# Substitutions in a minibinder against a DUF2695 protein

The target is a DUF2695 domain-containing protein from Nocardioidaceae.

Target sequence: MVDDGPGAQHVLDPQEGECVLCFAARAVAGLGCDGTPRWLERFVHVRVPPATGAVRRLSAAGECDCVVTGVRWTLVREQLVRDVHTDELSRPDRMPPCAGVRRTSGRPCRHWQRVRPGSRPVTPG

Starting binder sequence: SRLERQAIQAIRHHLRGKLRRARDPRLRRLIRRYMRLLEEAGDDYDRAERLYEEFMRRARRLQ

Modelled complex:
Amino acid sequence: MVDDGPGAQHVLDPQEGECVLCFAARAVAGLGCDGTPRWLERFVHVRVPPATGAVRRLSAAGECDCVVTGVRWTLVREQLVRDVHTDELSRPDRMPPCAGVRRTSGRPCRHWQRVRPGSRPVTPG
Amino acid sequence: SRLERQAIQAIRHHLRGKLRRARDPRLRRLIRRYMRLLEEAGDDYDRAERLYEEFMRRARRLQ
Repeated sequence: MVDDGPGAQHVLDPQEGECVLCFAARAVAGLGCDGTPRWLERFVHVRVPPATGAVRRLSAAGECDCVVTGVRWTLVREQLVRDVHTDELSRPDRMPPCAGVRRTSGRPCRHWQRVRPGSRPVTPG
Repeated sequence: SRLERQAIQAIRHHLRGKLRRARDPRLRRLIRRYMRLLEEAGDDYDRAERLYEEFMRRARRLQ
């Protein structure tokens, strides 16, 4: 049978103190990315409504939650895991707890850093 | 690196999501072309990133 109604039964909200990127990453991990910035937009709607260019500050218009949390931003080195065999850094299987932000903040917490255009997602310490 | 491969997967996922929602045949054709090019790029992050930026520029001109 067709899925239960779209969207409404698959909603996740930011936790207290959770930053926009930790929320989006958690939501993508739990409920997936649909190719839109739906989780980033959900964050703004719930935590910092009608403001502003919060999503635009994070990425180019129209980029999805996966691109923002995985390409435009990356975790700081201290939150990455190192494979003992290959010495490669990677995102941990379980995301670290958010470092916390003020309730009215649309900014990423200190666990995140922006990847500059033309750079790779790995940032040396 | 694994982070580079993860970023490439995020790009591929993004295009798949766009394809699911695109109705304009020109846009759908563009998405499929770039999905194929991204597949051919494999784990080459520099090439994948250039392809993605090129795709975004061209897609914006269609909309």

All structures and binding effects here are computed, and only experiments could confirm them.

## 1. Q6→F and H13→N

Both substitutions lie in the binder's first helix, where Q6 grazes target S90 and R91, and H13 rests against target C33 and C66, hydrogen bonding to the C33 backbone.

The mutant is expected to be a stronger binder and becomes the best design so far. F6 lies against target G70 and R91, while N13 only brushes C66. New salt bridges also link binder R2 to target E88 and binder E49 to target R72. A ring covering a glycine and an arginine's hydrocarbon stem is a plausible gain, although neither substitution is tested alone.

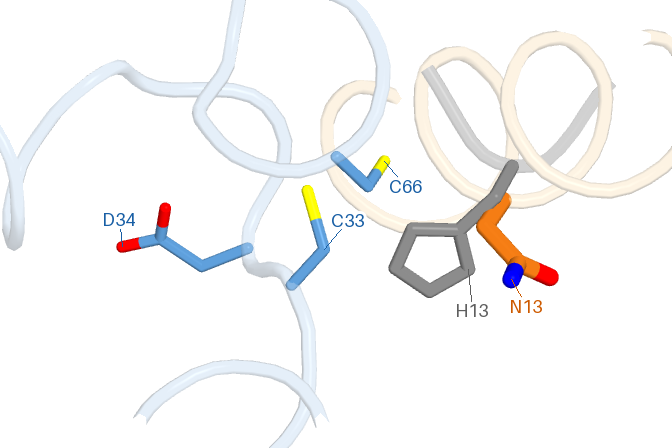
H13→N beside target C33, D34 and C66, with the old side chain gray, the new one orange and target residues blue. Here and below, any dashes link polar atoms that lie close in one sampled model; the discussion ignores those that don't recur across predictions.

## 2. A7→L and H14→L

On the same helix, A7 touches target P121, and H14 sits against target C64 and V67.

Together the leucines are predicted to impair binding severely and are dropped. The binder has no reliable placement, so there are no new contacts to read. Leucine may crowd the proline or fit poorly where the flat histidine lay.

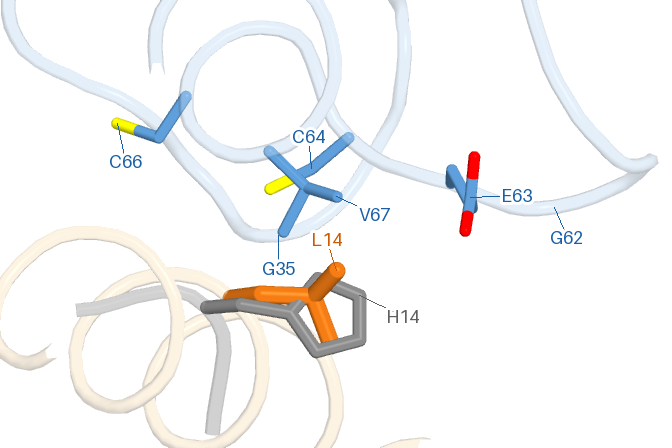
H14→L near target C64, C66 and V67.

## 3. R2→K

Near the binder's N terminus, R2 forms salt bridges with target D83 and E88 and leans on S90.

Lysine is predicted to be harmless but no better, so arginine stays. K2 keeps the target D83 and S90 contacts and trades the E88 salt bridge for a backbone hydrogen bond, while binder M56 leaves target G62. Either positive side chain seems to suit this acidic strand region.

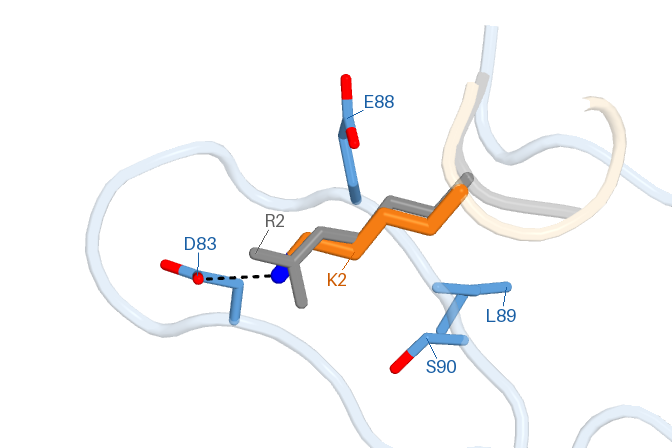
R2→K with target D83, E88, L89 and S90.

## 4. E4→W and A10→D

In the first helix, E4 lies along target R120 and P121 and pairs with the arginine's charge, while A10 touches target C66.

This mutant underperforms badly in silico and is set aside. No dependable complex emerges, leaving only chemical inference: tryptophan removes the charge that complements target R120, and aspartate puts a charge into a nonpolar contact. Either could be costly.

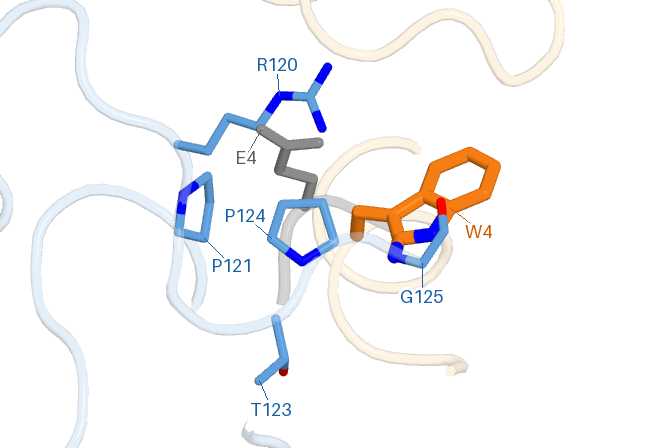
E4→W near target R120, P121 and T123.

## 5. S1→A and H14→V

Binder S1, just ahead of the first helix, makes glancing contact with target E88. Binder H14 rests on target C64 and V67.

A much weaker binder is expected, and the pair is discarded. Again the bound arrangement is unresolved. Since S1 touches so little, suspicion falls on valine, whose branching close to the backbone is awkward in a helix, but its effect is not isolated.

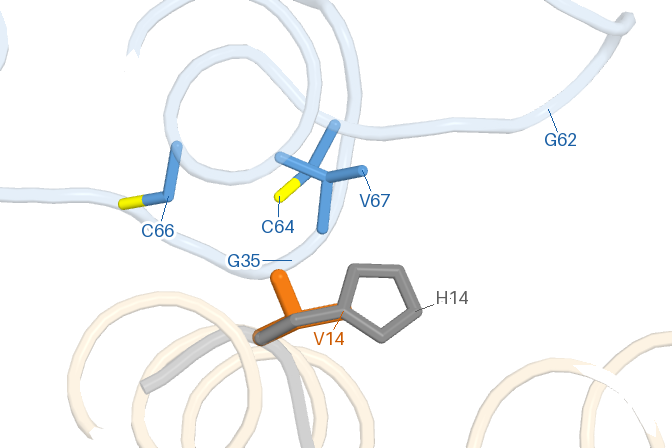
H14→V near target G35, C64 and V67.

## 6. R2→I and E4→S

These first-helix residues both make salt bridges, R2 with target D83 and E88, and E4 with target R120 beside P121.

The pair is predicted to be very harmful and is not kept. I2 still touches target D83 and S90 but offers no charge, S4 finds no lasting partner, and binder M56 loses target G62. Given that lysine is tolerated at position 2, the loss of charge pairing is the likely cause, though the two sites cannot be separated.

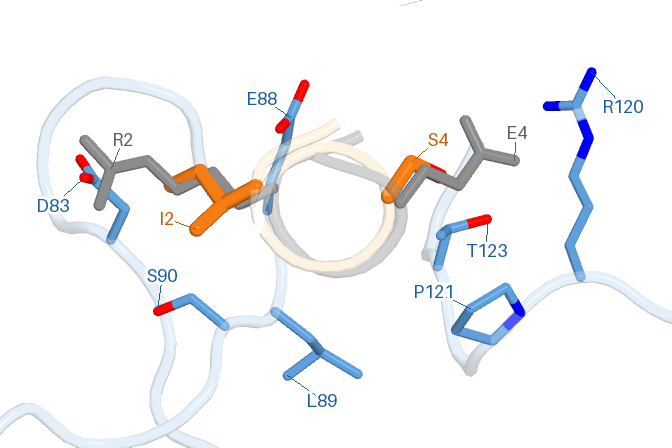
R2→I and E4→S with target D83, E88, S90, R120 and P121.

## 7. R32→E and E49→Y

R32, in the binder's second helix, has no persistent contact with the target. E49, in the third, forms a salt bridge with target R72.

The substitutions are predicted to improve binding, and both are carried forward. Y49 lies against target V71 and G118 and hydrogen bonds to R72 and the G118 backbone, although binder R2 loses its salt bridge to target E88. With E32 still unengaged, tyrosine is the likelier contributor, spanning a target helix and loop. An effect of overall charge remains possible.

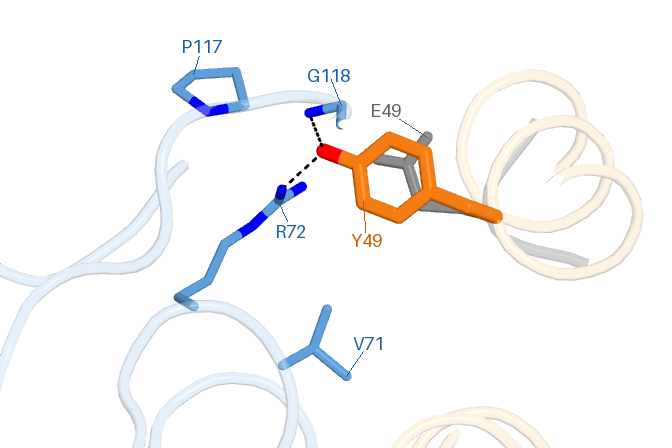
E49→Y among target V71, R72, P117 and G118.

## 8. H14→S

In the best design so far, H14 projects from the first helix onto target E63, C64 and V67.

Serine outperforms histidine in silico and is adopted. S14 only skims target G35, C64, C66 and V67, so its own contacts do not explain the gain. Perhaps a small side chain lets the helix settle more comfortably against the target, which would also fit the leucine and valine mutants.

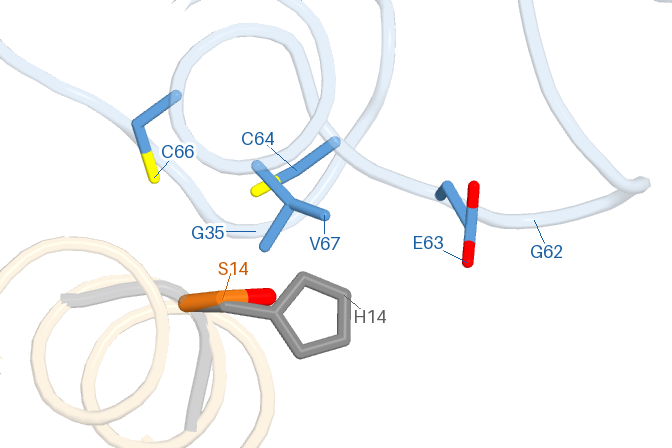
H14→S near target G35, E63, C64, C66 and V67.

## 9. E4→D and F6→Y

Binder E4 contacts target R120 and P121, forming a salt bridge with the former, and binder F6 covers target G70 and R91.

Predicted binding is essentially unchanged, and neither substitution is retained. D4 preserves the salt bridge but loses the packing, while Y6 keeps the ring contacts and adds a hydrogen bond to target R91. The charge and the ring may be what matter, unless a small loss and gain cancel.

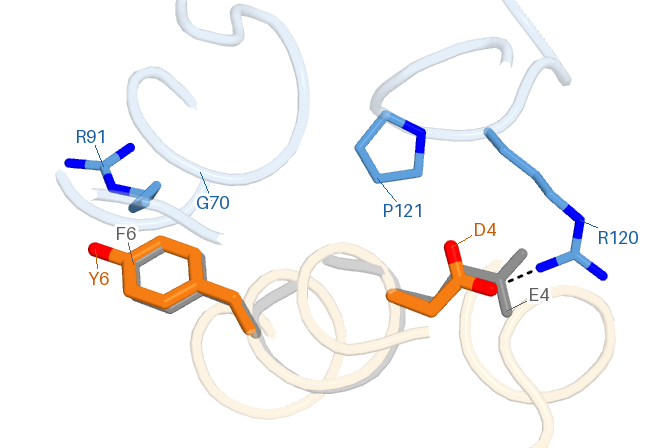
F6→Y and E4→D with target G70, R91, R120 and P121.

## 10. K18→N and M56→H

From the first helix, K18 lies on target G35 and hydrogen bonds to the backbones of G35 and G62. M56, in the third helix, also touches target G62.

This mutant is expected to be a far weaker binder and is rejected. N18 scarcely reaches target G35, and H56 has no stable contact. Binder R20 and R60 lose their bonds to the target backbone at C33 and A61, though binder R21 gains one at G35. Long side chains are probably needed to reach these loops from one or both positions.

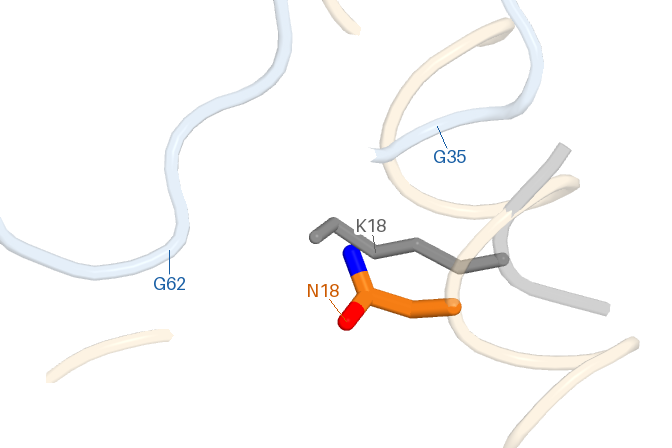
K18→N with target G35 and G62.

## 11. G17→L and K18→R

Binder G17 sits just within reach of the target loop from C33 to G35, while its neighbor K18 bonds to the backbones of target G35 and G62.

The computed effect is neutral, so the best design so far stands. L17 fills out against the loop, and R18 keeps only the G62 bond. Binder R20 also lets go of target C33, and binder M56 of target G62. The added packing may offset these losses, and arginine may partly stand in for lysine as a long hydrogen bond donor.

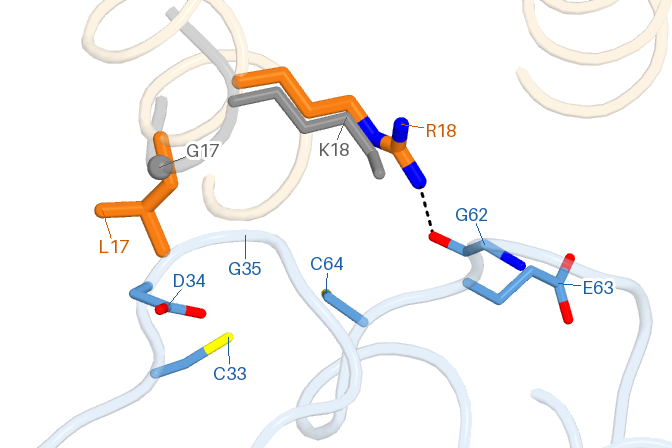
K18→R and G17→L near target C33, D34, G35 and G62.

## 12. L3→I and A10→M

In the first helix, L3 nestles among target L80, L89, S90, P121 and V122, and A10 meets target C66.

The mutant performs about equally in silico and is not taken up. I3 keeps the same neighbors and adds target R91, while M10 still touches only C66. Both sites appear to accept another nonpolar side chain without rewarding it.

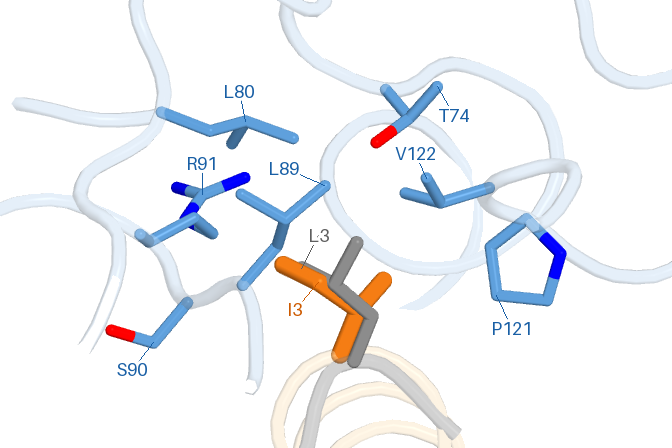
L3→I among target L80, L89, S90, R91, P121 and V122.

## 13. R60→F

Near the end of the binder's third helix, R60 hydrogen bonds to the backbone of target A61.

Phenylalanine is predicted to make no real difference, and arginine remains. F60 makes no sustained contact with the target, suggesting that this peripheral hydrogen bond contributes little.

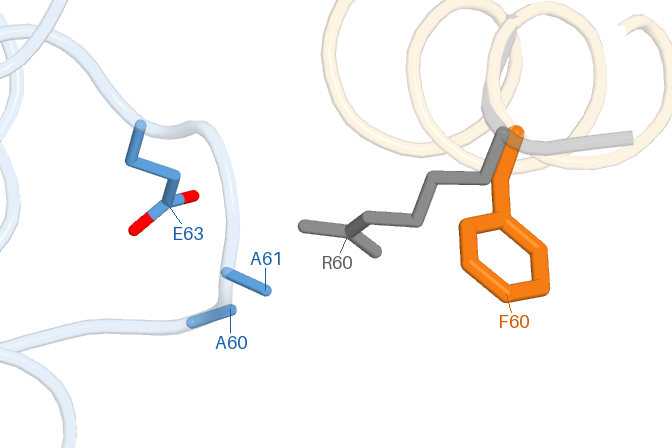
R60→F near target A60, A61 and E63.

## 14. K18→T and Y45→I

Binder K18 links target G35 and G62. Y45, in the third helix, lies against target R120 and P121 and hydrogen bonds to the S119 backbone.

Predicted binding falls sharply, and both substitutions are abandoned. T18 merely grazes target D34 and G35, and I45 holds only R120. Binder E4 also slips off target P121, and binder Y49 loses its hydrogen bonds to target R72 and G118. The shorter side chains seem to loosen two separate regions, with the share of each unknown.

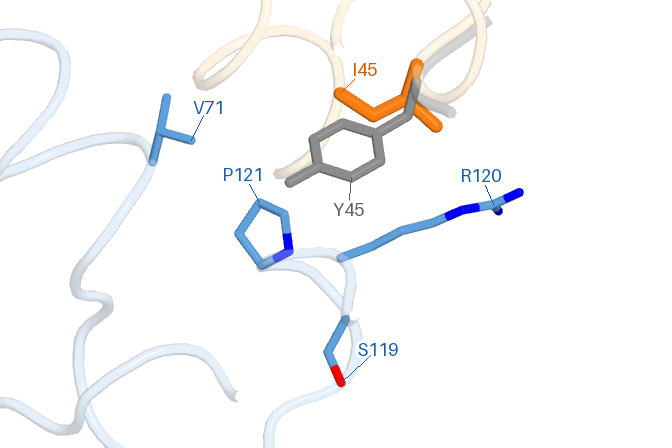
Y45→I with target V71, S119, R120 and P121.

## 15. R60→Y

Tyrosine replaces the third-helix arginine that bonds to the backbone of target A61.

The substitution is predicted to be harmless, with no gain to carry forward. Y60 finds no regular partner, and binder Y52 loses its packing against target E63. As with phenylalanine, the A61 bond looks dispensable.

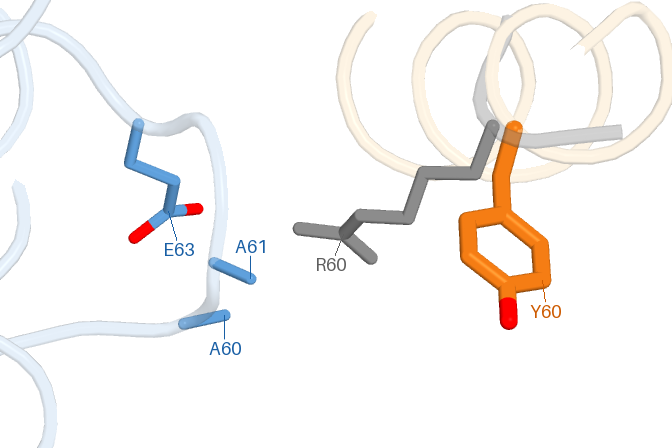
R60→Y near target A60, A61 and E63.

## 16. L3→I and E4→D

Binder L3 occupies the nonpolar patch around target L80, L89, P121 and V122, and binder E4 engages target R120 and P121.

Modelled binding stays level, and the best design so far is unchanged. I3 again fills the patch and reaches target R91, while D4 retains just the salt bridge. Each has now been tolerated in two pairings, supporting the idea that chemical class matters more here than exact shape.

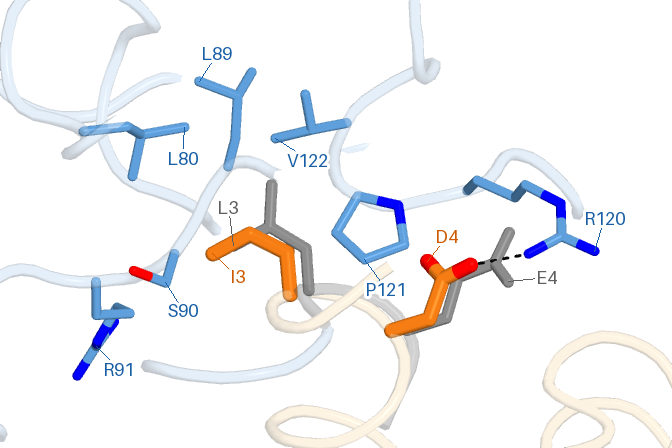
L3→I and E4→D with target L80, L89, R91, R120, P121 and V122.

## 17. S14→F and G17→S

A turn apart on the first helix, S14 lightly contacts target G35, C64, C66 and V67, and G17 skirts target C33 to G35.

The mutant is expected to be a weaker binder and is not kept. F14 presses against target C64 and V67, and S17 remains as loosely engaged as glycine, but binder K18 loses its hold on target G35 and G62. The ring may prop the helix away from these loops, consistent with a preference for a small residue at 14, although S17 could contribute.

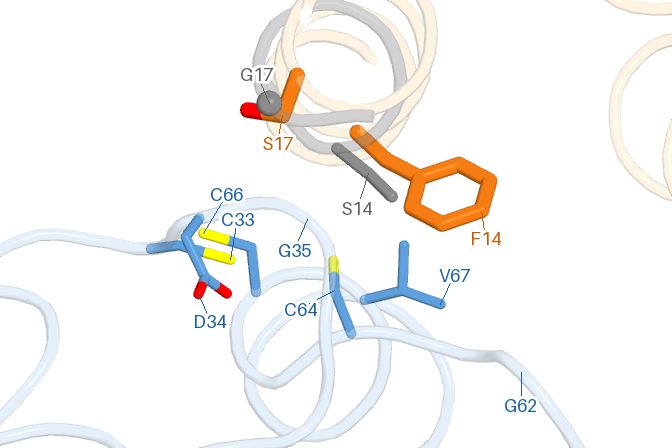
S14→F and G17→S near target C33, G35, G62, C64 and V67.

## What the predictions favor

The best design overall is mutant 8, which carries Q6→F, H13→N, H14→S, R32→E and E49→Y. It far outperforms the starting binder in silico, and its interface is modelled with confidence.

Final binder sequence: SRLERFAIQAIRNSLRGKLRRARDPRLRRLIERYMRLLEEAGDDYDRAYRLYEEFMRRARRLQ

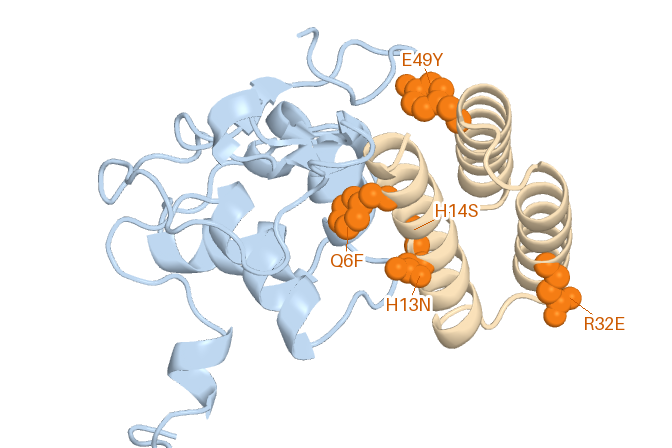
The final complex, with the target pale blue, the binder pale orange and side chains that differ from the start as orange spheres.

The binder's first and third helices carry the interface. Early in the first, the predictions favor a positive residue at 2 near target D83 and E88, leucine or isoleucine at 3 in the patch around target L80 and L89, and an acid at 4 for target R120. An aromatic ring at 6 suits target G70 and R91, and nonpolar residues at 10 and 11 meet target C66 and V71. Further along, they favor a small residue at 14, where serine is the only gain isolated by a single substitution, and a long donor such as lysine at 18 to reach the backbones of target G35 and G62.

On the third helix, the favored design has tyrosines at 45 and 49, combining ring packing with hydrogen bonds to the target loop from G118 to P121. Binder D46, Y52 and E53 engage target R120, E63 and R72 respectively, but are never varied. Binder M56 adds a contact with target G62 that some neutral mutants lose, and position 60 appears permissive.

The predictions argue against bulky or branched residues at 14, removing the charges at 2 and 4 together, and shortening 18 alongside changes at 45 or 56. Tryptophan at 4, leucine at 7 and aspartate at 10 are also suspect. All of these warnings rest on paired substitutions, so the cost of any one alone remains uncertain.